Student: Which surface does this nanobody cover on its target, the ribosomal subunit interface protein from Rhodobacterales?

The target sequence is MEAKMNIKVTGRNLKIGQCLISYVEHQLAQVSNKYLLKPVTARITFSKEKYEYKCEASLHLSSGLTANCAGTANQIYTCYQQSITRLDKILRRHKRKMKNHHNSREVLDV

The starting nanobody is QVQLVESGGGLVQAGGSLRLSCTASGYTYGITRNAWYRQAPGKERELVAAIARSGSTQYADSVKGRFTISRDNTKNTVSLQMDSLKPEDTAVYYCNALLKEGGGNEFWIFWGQGTQVTVSS

In silico complex, binder last:
């Protein structure tokens, strides 16, 4: 596992505890390393709105790609897991497109 | 914003010692926790040692009594003294910092690039 990224975690109208920060880092590392992508930074923002939490996640890759996703739930860990599940789908699609992209160099064989 | 640079890795014989250093530069005022992790090929990254701003320390069971984490706040340096090294301590060692900003509502996690430690039998 060689991909290390800097992570910013922000709380709006709630305090962020050490346990949540550790969970955030662990789950991001797992998802990012799964596709062997080169992440640079991640920004995770938690907010509380009356009866539910929102988690907005943004992952910036060295390729210039930025993956954005969000989750909502009545428990903070659940809303983060929703965001991570959605991030995983975005990264999987990106990795699949990279594998399936036809290189324009084949035009030179014409 | 914050850069972490490890040094002190290398090749050493079993039973030997190494001292790793991690120096933080940039905006370091808000660092609340420093840690060393390691990762051997084919294994998951594991926490080796951590030190809080309070001075409280935590160690993995596999290194207790052999490794000592310390911090020099005047130099923004965290060190890991590794004694009685074993071949199973062979890994890339990473330093890590948790930084608190924004009146306690913003946190950064920063990583160094790693330093190789190889313990030969």
């Amino acid at each position: 596992m060689e991909a290390k990224m800097n992570i910013k975690v922000t709380g709006r109208n709630l305090k962020i505890g050490q346990c949540l920060i550790s969970y955030v880092e662990h789950q991001l590392a797992q998802v990012s390393n799964k596709y062997l992508l080169k992440p640079v930074t991640a920004r995770i923002t938690f907010s509380k709105e009356k009866y539910e939490y929102k988690c907005e996640a943004s992952l910036h890759l060295s390729s210039g790609l930025t993956a954005n996703c969000a989750g909502t739930a009545n428990q903070i860990y659940t809303c983060y897991q929703q965001s991570i599940t959605r991030l995983d789908k975005i990264l999987r699609r990106h990795k699949r497109k990279m594998k399936n992209h036809h290189n324009s160099r084949e035009v030179l064989d014409v | 914003q914050v850069q972490l640079v490890e040094s002190g890795g290398g090749l050493v014989q079993a039973g030997g010692s190494l001292r790793l250093s991690c120096t933080a530069s940039g905006y370091t005022y808000g660092i609340t926790r420093n840690a060393w992790y390691r990762q051997a090929p084919g294994k998951e990254r594991e926490l080796v040692a951590a030190i809080a701003r309070s001075g409280s320390t935590q160690y993995a069971d596999s290194v207790k009594g052999r490794f000592t984490i310390s911090r020099d706040n005047t130099k923004n340096t965290v060190s890991l003294q590794m004694d009685s090294l074993k071949p199973e301590d062979t890994a890339v060692y990473y330093c890590n910092a948790l930084l608190k900003e924004g009146g306690g509502n913003e946190f950064w996690i920063f990583w160094g690039q790693g330093t190789q430690v190889t313990v030969s039998s």

Tutor: It covers the target's strand from N6 to G11, the flanking loops, and a helix bearing Q18, I21 and E25. The binder's CDR3 runs along that strand, with backbone hydrogen bonds from N105, F107 and I109 to the target's G11, V9 and I7. Numbering is sequential along each chain rather than by an antibody scheme. All structures and binding effects here are predicted, not measured.

Student: Would you expect F107→V with W108→D to help the binder engage the target?

Tutor: No, the pair should hinder engagement, so the starting design remains the running best. V107 keeps phenylalanine's contacts with the target's V9, I16 and I21. D108 forms a salt bridge with the target's K8 but gives up tryptophan's packing on N6 and I7. That lost coverage may outweigh the charge pair, though neither mutation is tested alone.

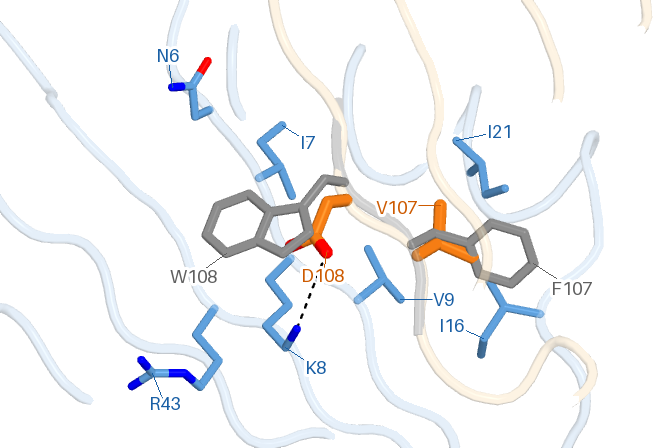
F107→V and W108→D near the target's N6 to V9, I16 and I21, with old side chains gray, new ones orange and target residues blue. Only one of the repeated predictions is pictured each time, with dashes for its possible hydrogen bonds; the description keeps to bonds found in a majority of the models.

Student: Is predicted binding enhanced by the I109→T variant?

Tutor: No, it is greatly diminished. The binder's I109 lies against the target's I7, I21 and E25. Threonine adds hydrogen bonds to E25 and the I7 backbone but loses the packing on both isoleucines, and the binder's R45 loses its salt bridge to E25. Polar bonds seem a poor substitute for hydrophobic contact here.

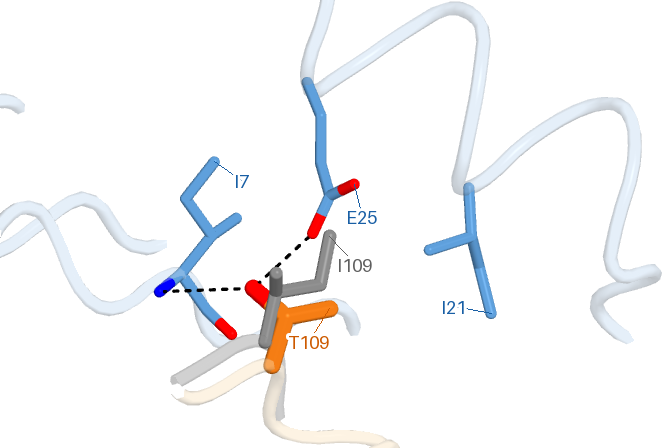
I109→T beside the target's I7, I21 and E25.

Student: Is R33→T with F107→G favourable or unfavourable for modelled binding?

Tutor: Neither; it looks neutral and is not kept. In CDR1, T33 hydrogen-bonds to the target's Q18, which arginine only grazes. G107 keeps the backbone bond to V9 but has no side chain to reach I16 and I21. New bonds from the binder's G103 and G104 to the target's K15 and I16 may help compensate.

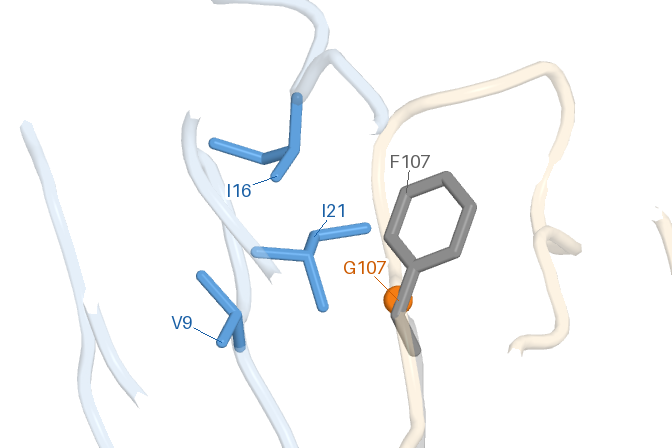
F107→G beside the target's V9, I16 and I21.

Student: Would you expect N34→M with N105→W to help?

Tutor: Yes, it should, and this variant becomes the running best. Position 34 in CDR1 has no lasting target contact either way. W105 keeps the backbone bond to the target's G11 and spreads its large ring over G11, L14, K15 and I16, while the binder's E101 gains a salt bridge to K8. The added coverage is the likelier cause, but M34 could contribute indirectly.

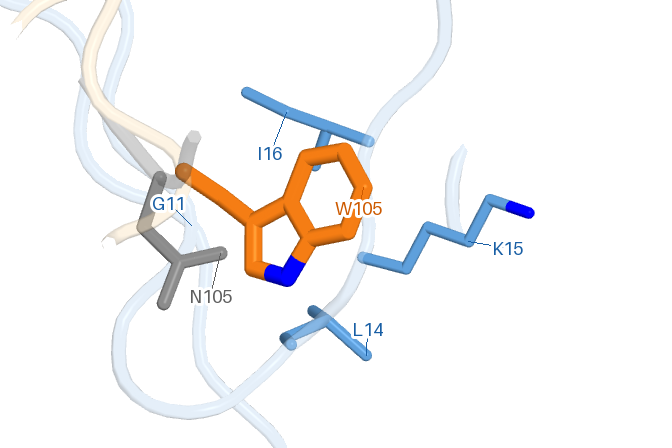
N105→W beside the target's G11, L14, K15 and I16.

Student: Do R33→A, E106→Y and I109→V together enhance predicted binding?

Tutor: No, they diminish it sharply, and the binder cannot be placed reliably. In the running best, R33 skims the target's Q18 and S22, E106 forms a salt bridge with K8, and I109 rests on I7, I21 and E25. The mutations remove that charge pair and shorten the side chain at 109, but the blame cannot be divided.

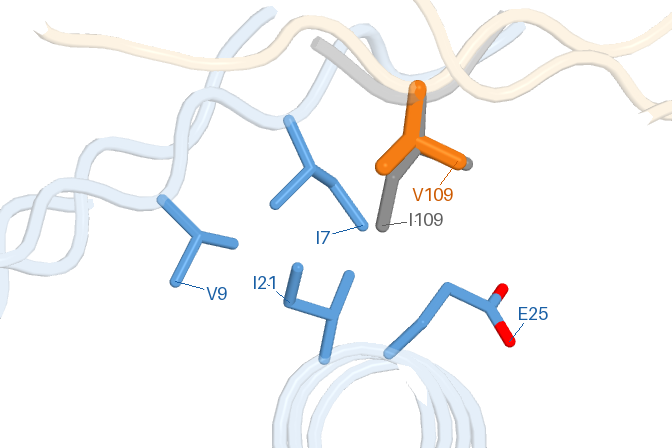
I109→V, overlaid on the earlier design's pose, with the target's I7, V9, I21 and E25.

Student: Is I109→T predicted to be favourable or unfavourable now that M34 and W105 are present?

Tutor: Strongly unfavourable. Threonine again trades packing on the target's I7 and I21 for hydrogen bonds, and the binder's R45 again loses E25. Extra coverage at the loop apparently cannot make up for this.

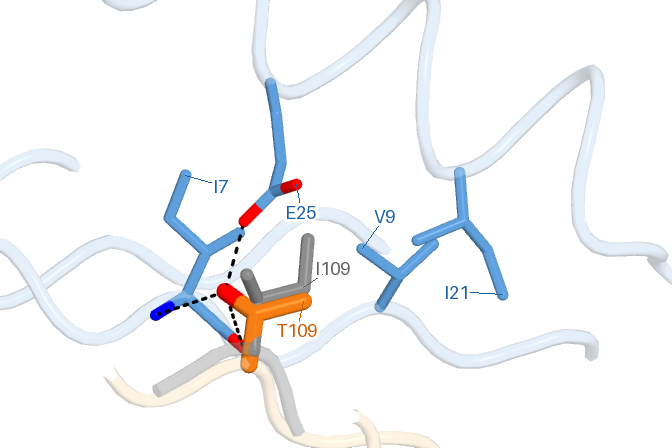
I109→T with the target's I7, V9, I21 and E25.

Student: Would you expect R33→N with I109→F to improve engagement?

Tutor: No, it should hinder it badly, and no dependable binding arrangement emerges. Phenylalanine is hydrophobic, but its rigid ring may be too bulky for isoleucine's place between the target's strand and helix. That is uncertain, since N33 also changes the side chain near the target's Q18 and S22.

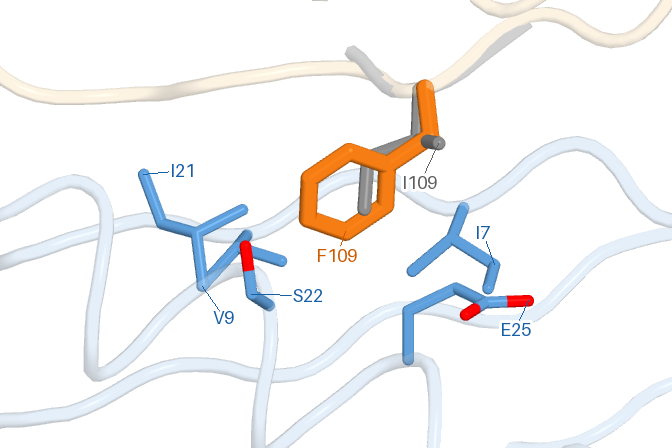
I109→F, overlaid on the earlier design's pose, with the target's I7, V9, I21, S22 and E25.

Student: Is computed binding enhanced by L98→F?

Tutor: No, it falls a long way. L98, in CDR3, sits against Q18 and I21 on the target's helix. Phenylalanine contacts I21 and S22 instead, and the binder's W108 loses contact with the target's R43. The larger ring may shift how CDR3 sits.

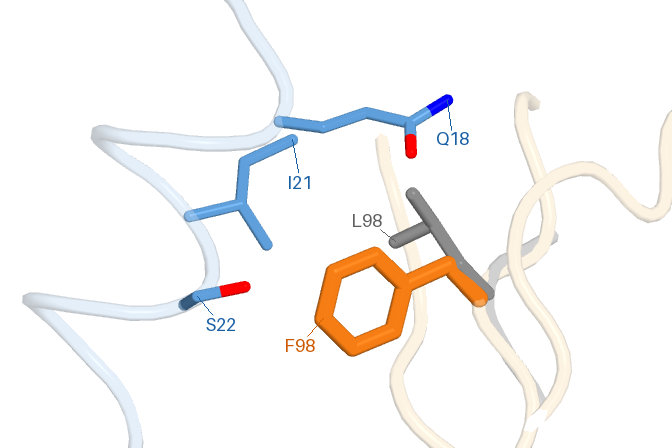
L98→F beside the target's Q18, I21 and S22.

Student: State whether the prediction for L98→I is favourable or unfavourable.

Tutor: Unfavourable, though less so than phenylalanine. Isoleucine is the same size as leucine but branches nearer the backbone, and it only brushes the target's Q18 and I21. Both variants suggest that shape matters here as well as hydrophobicity.

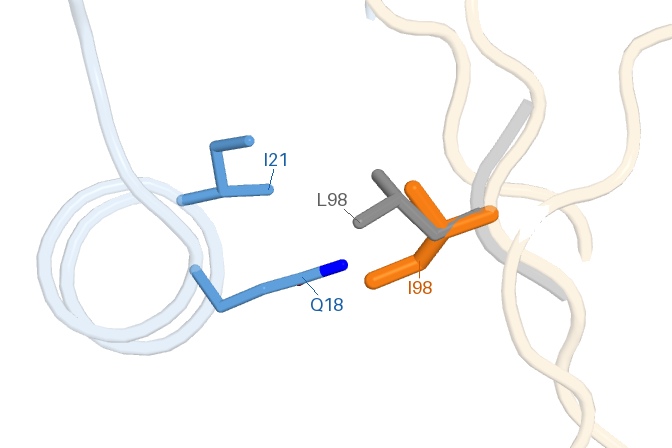
L98→I beside the target's Q18 and I21.

Student: Would you expect F107→I, I109→H and F110→Q to help together?

Tutor: No, they should hinder engagement severely, leaving the binder's position unresolved. The original side chains contact the target's I16 and I21, its I7, I21 and E25, and its N6, respectively. A polar histidine at 109 is a plausible culprit given the threonine results, but it is not isolated.

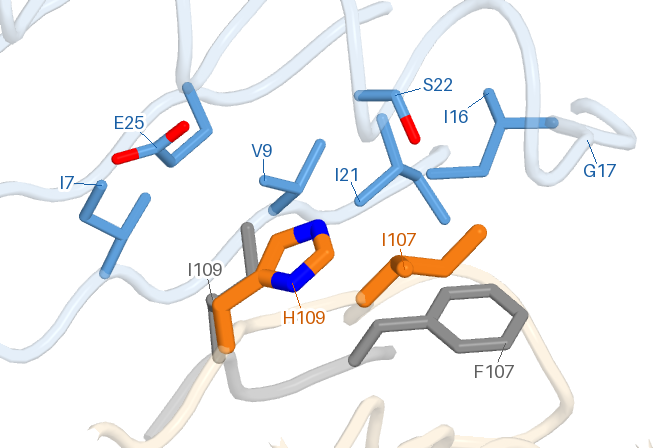
I109→H and F107→I, overlaid on the earlier design's pose, with the target's I7, V9, I16, I21 and E25.

Student: Does R33→K with F107→L enhance predicted binding?

Tutor: No, it diminishes it. K33 stays at the edge of the target's Q18, and L107 keeps phenylalanine's contacts while adding G17. Elsewhere, contacts both form and break, with the binder's E101 losing its salt bridge to K8 and W108 leaving N6. Those losses may matter, but the mutated residues' own contacts do not explain the decline.

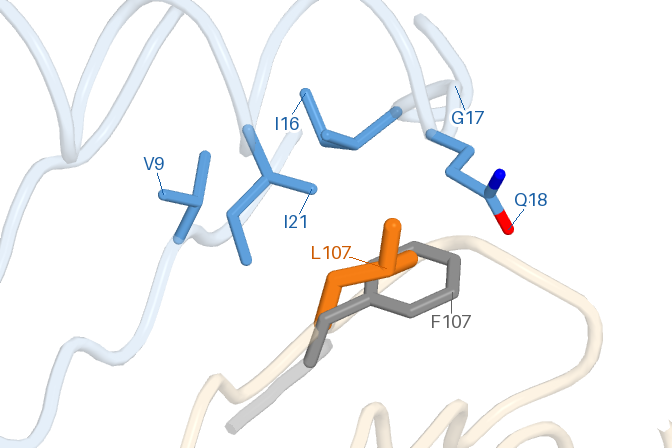
F107→L beside the target's V9, I16, G17, Q18 and I21.

Student: Is I109→L favourable or unfavourable for computed binding?

Tutor: Favourable, making it the new running best. Leucine keeps the backbone bond to the target's I7 and the packing on I21 and E25, though it no longer packs against I7. In the binder's framework, Y94 regains contact with the target's K4 and W111 forms a backbone bond to N6, while R33 settles against Q18. A differently shaped side chain of equal size may seat the surrounding binder better.

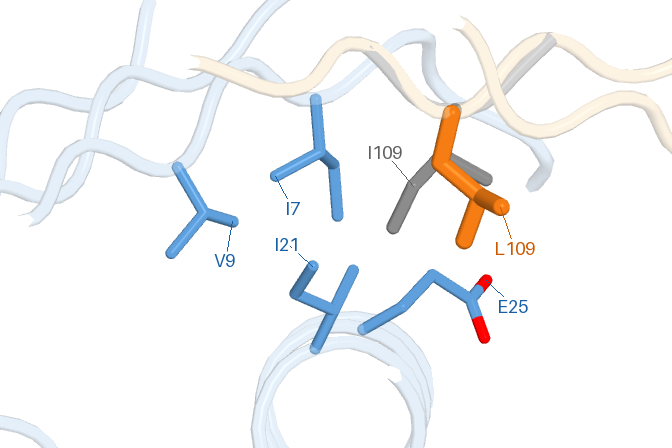
I109→L beside the target's I7, V9, I21 and E25.

Student: Would you expect T57→P to help?

Tutor: No, predicted engagement seems unaffected, and T57 stays. This CDR2 position makes no persistent target contact as either residue, which fits the neutral result.

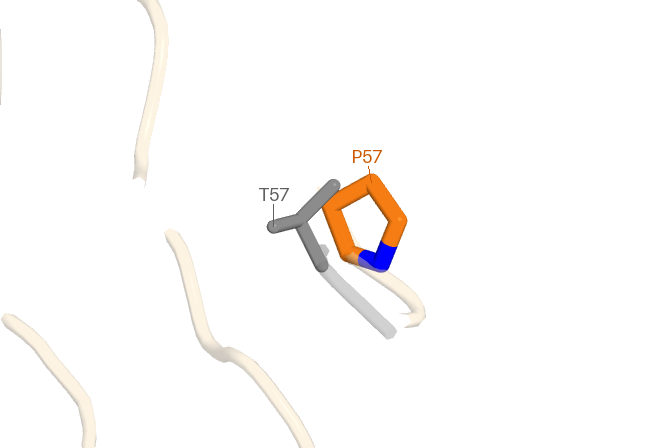
T57→P, with no target residue close enough to be drawn.

Student: Is modelled binding enhanced by T32→I, L109→I and F110→P?

Tutor: Yes, and this variant takes over as the running best. I32 gives CDR1 new packing against the target's Q18. The restored I109 packs on I7 and E25, while P110 largely gives up phenylalanine's contact with N6. The salt bridge to the target's E25 passes from the binder's R45 to R33, and R45 and W111 bond to the backbone of the target's A3 and M5. Proline may help by restraining the end of CDR3, but the gain belongs to the combination and does not show that isoleucine beats leucine.

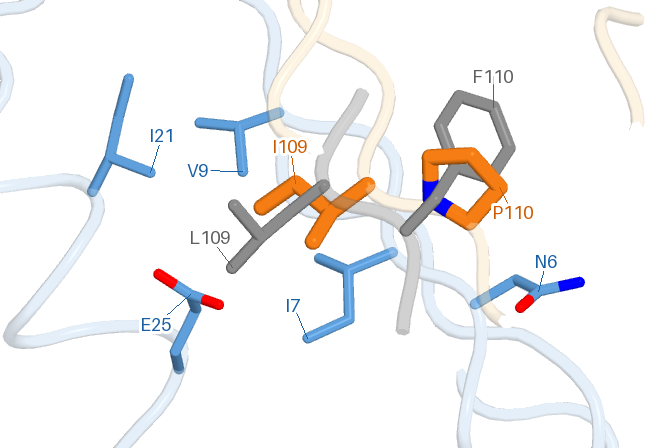
L109→I and F110→P beside the target's N6, I7, V9, I21 and E25.

Student: State whether N96→T is predicted to be favourable or unfavourable.

Tutor: Very unfavourable. N96, at the base of CDR3, only grazes the target's E25, and threonine loses even that. The binder's R33 also loses its salt bridge to E25, and R45 its bond to A3. Asparagine may therefore support the arrangement around it, despite making little direct contact.

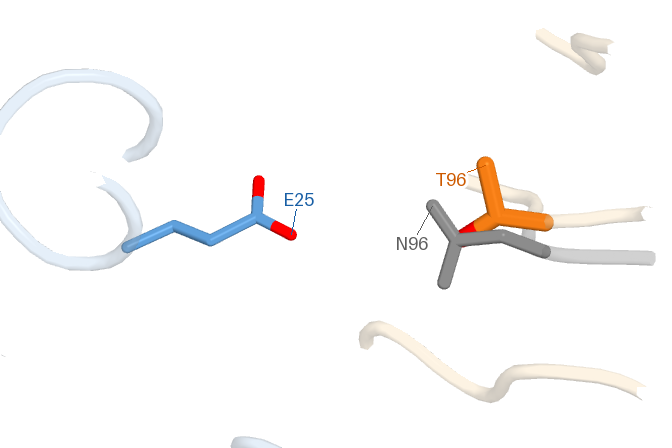
N96→T near the target's E25.

Student: Would you expect W105→H to help the binder engage?

Tutor: No, it should hinder it greatly, and no trustworthy placement results. Histidine's smaller, more polar ring probably cannot replace tryptophan's coverage of the target's G11, L14, K15 and I16. As a lone mutation, it supports the importance of W105.

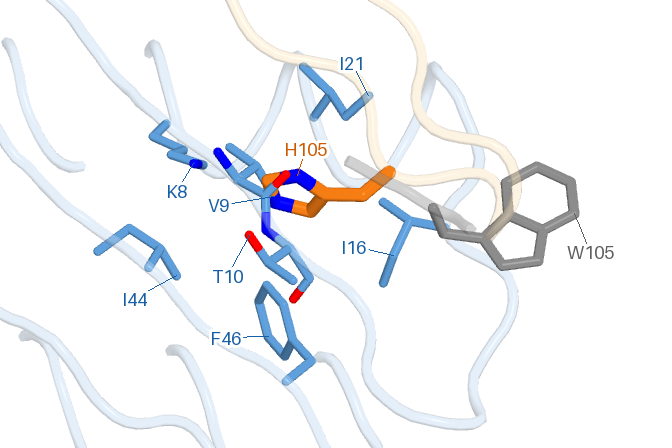
W105→H, overlaid on the earlier design's pose, with the target's K8, V9, T10, I16 and I21.

Student: Which design is best overall?

Tutor: The one carrying T32→I, N34→M, N105→W and F110→P, with isoleucine back at 109. It is predicted to bind far better than the starting design, with a confidently modelled interface.

Its sequence is QVQLVESGGGLVQAGGSLRLSCTASGYTYGIIRMAWYRQAPGKERELVAAIARSGSTQYADSVKGRFTISRDNTKNTVSLQMDSLKPEDTAVYYCNALLKEGGGWEFWIPWGQGTQVTVSS

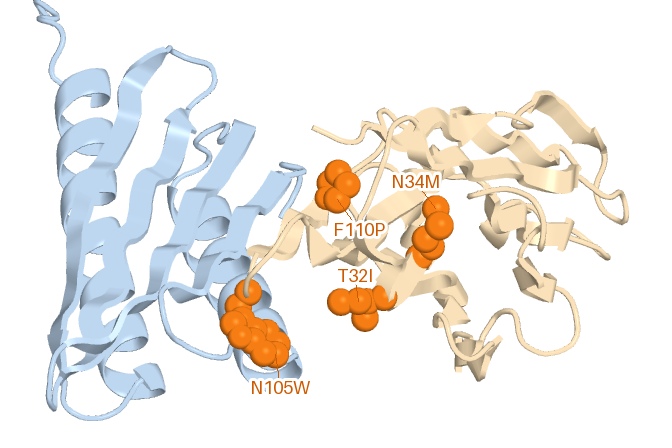
The whole final complex, with the target pale blue, the binder pale orange and side chains that differ from the start as orange spheres.

Student: What does this target want from a binder?

Tutor: The predictions favour a CDR3 that pairs its backbone with the target's I7, V9 and G11 and covers the nearby surface with well-fitting hydrophobic side chains. That means tryptophan at binder position 105 over the target's loop, leucine at 98 against the helix, and isoleucine or leucine at 109 between strand and helix. F107 and W108 add coverage, though neither is tested alone, and glycine at 107 is tolerated alongside T33.

Around that core, the best design sets I32 against the target's Q18 and Y94 and W111 against K4, with salt bridges from R33 to E25 and E101 to K8. The predictions argue against threonine at 109 or 96, histidine at 105, and phenylalanine or isoleucine at 98. Valine, phenylalanine and histidine at 109 also fare badly, although only in combinations. Throughout, they caution against giving up hydrophobic packing just to gain a polar bond.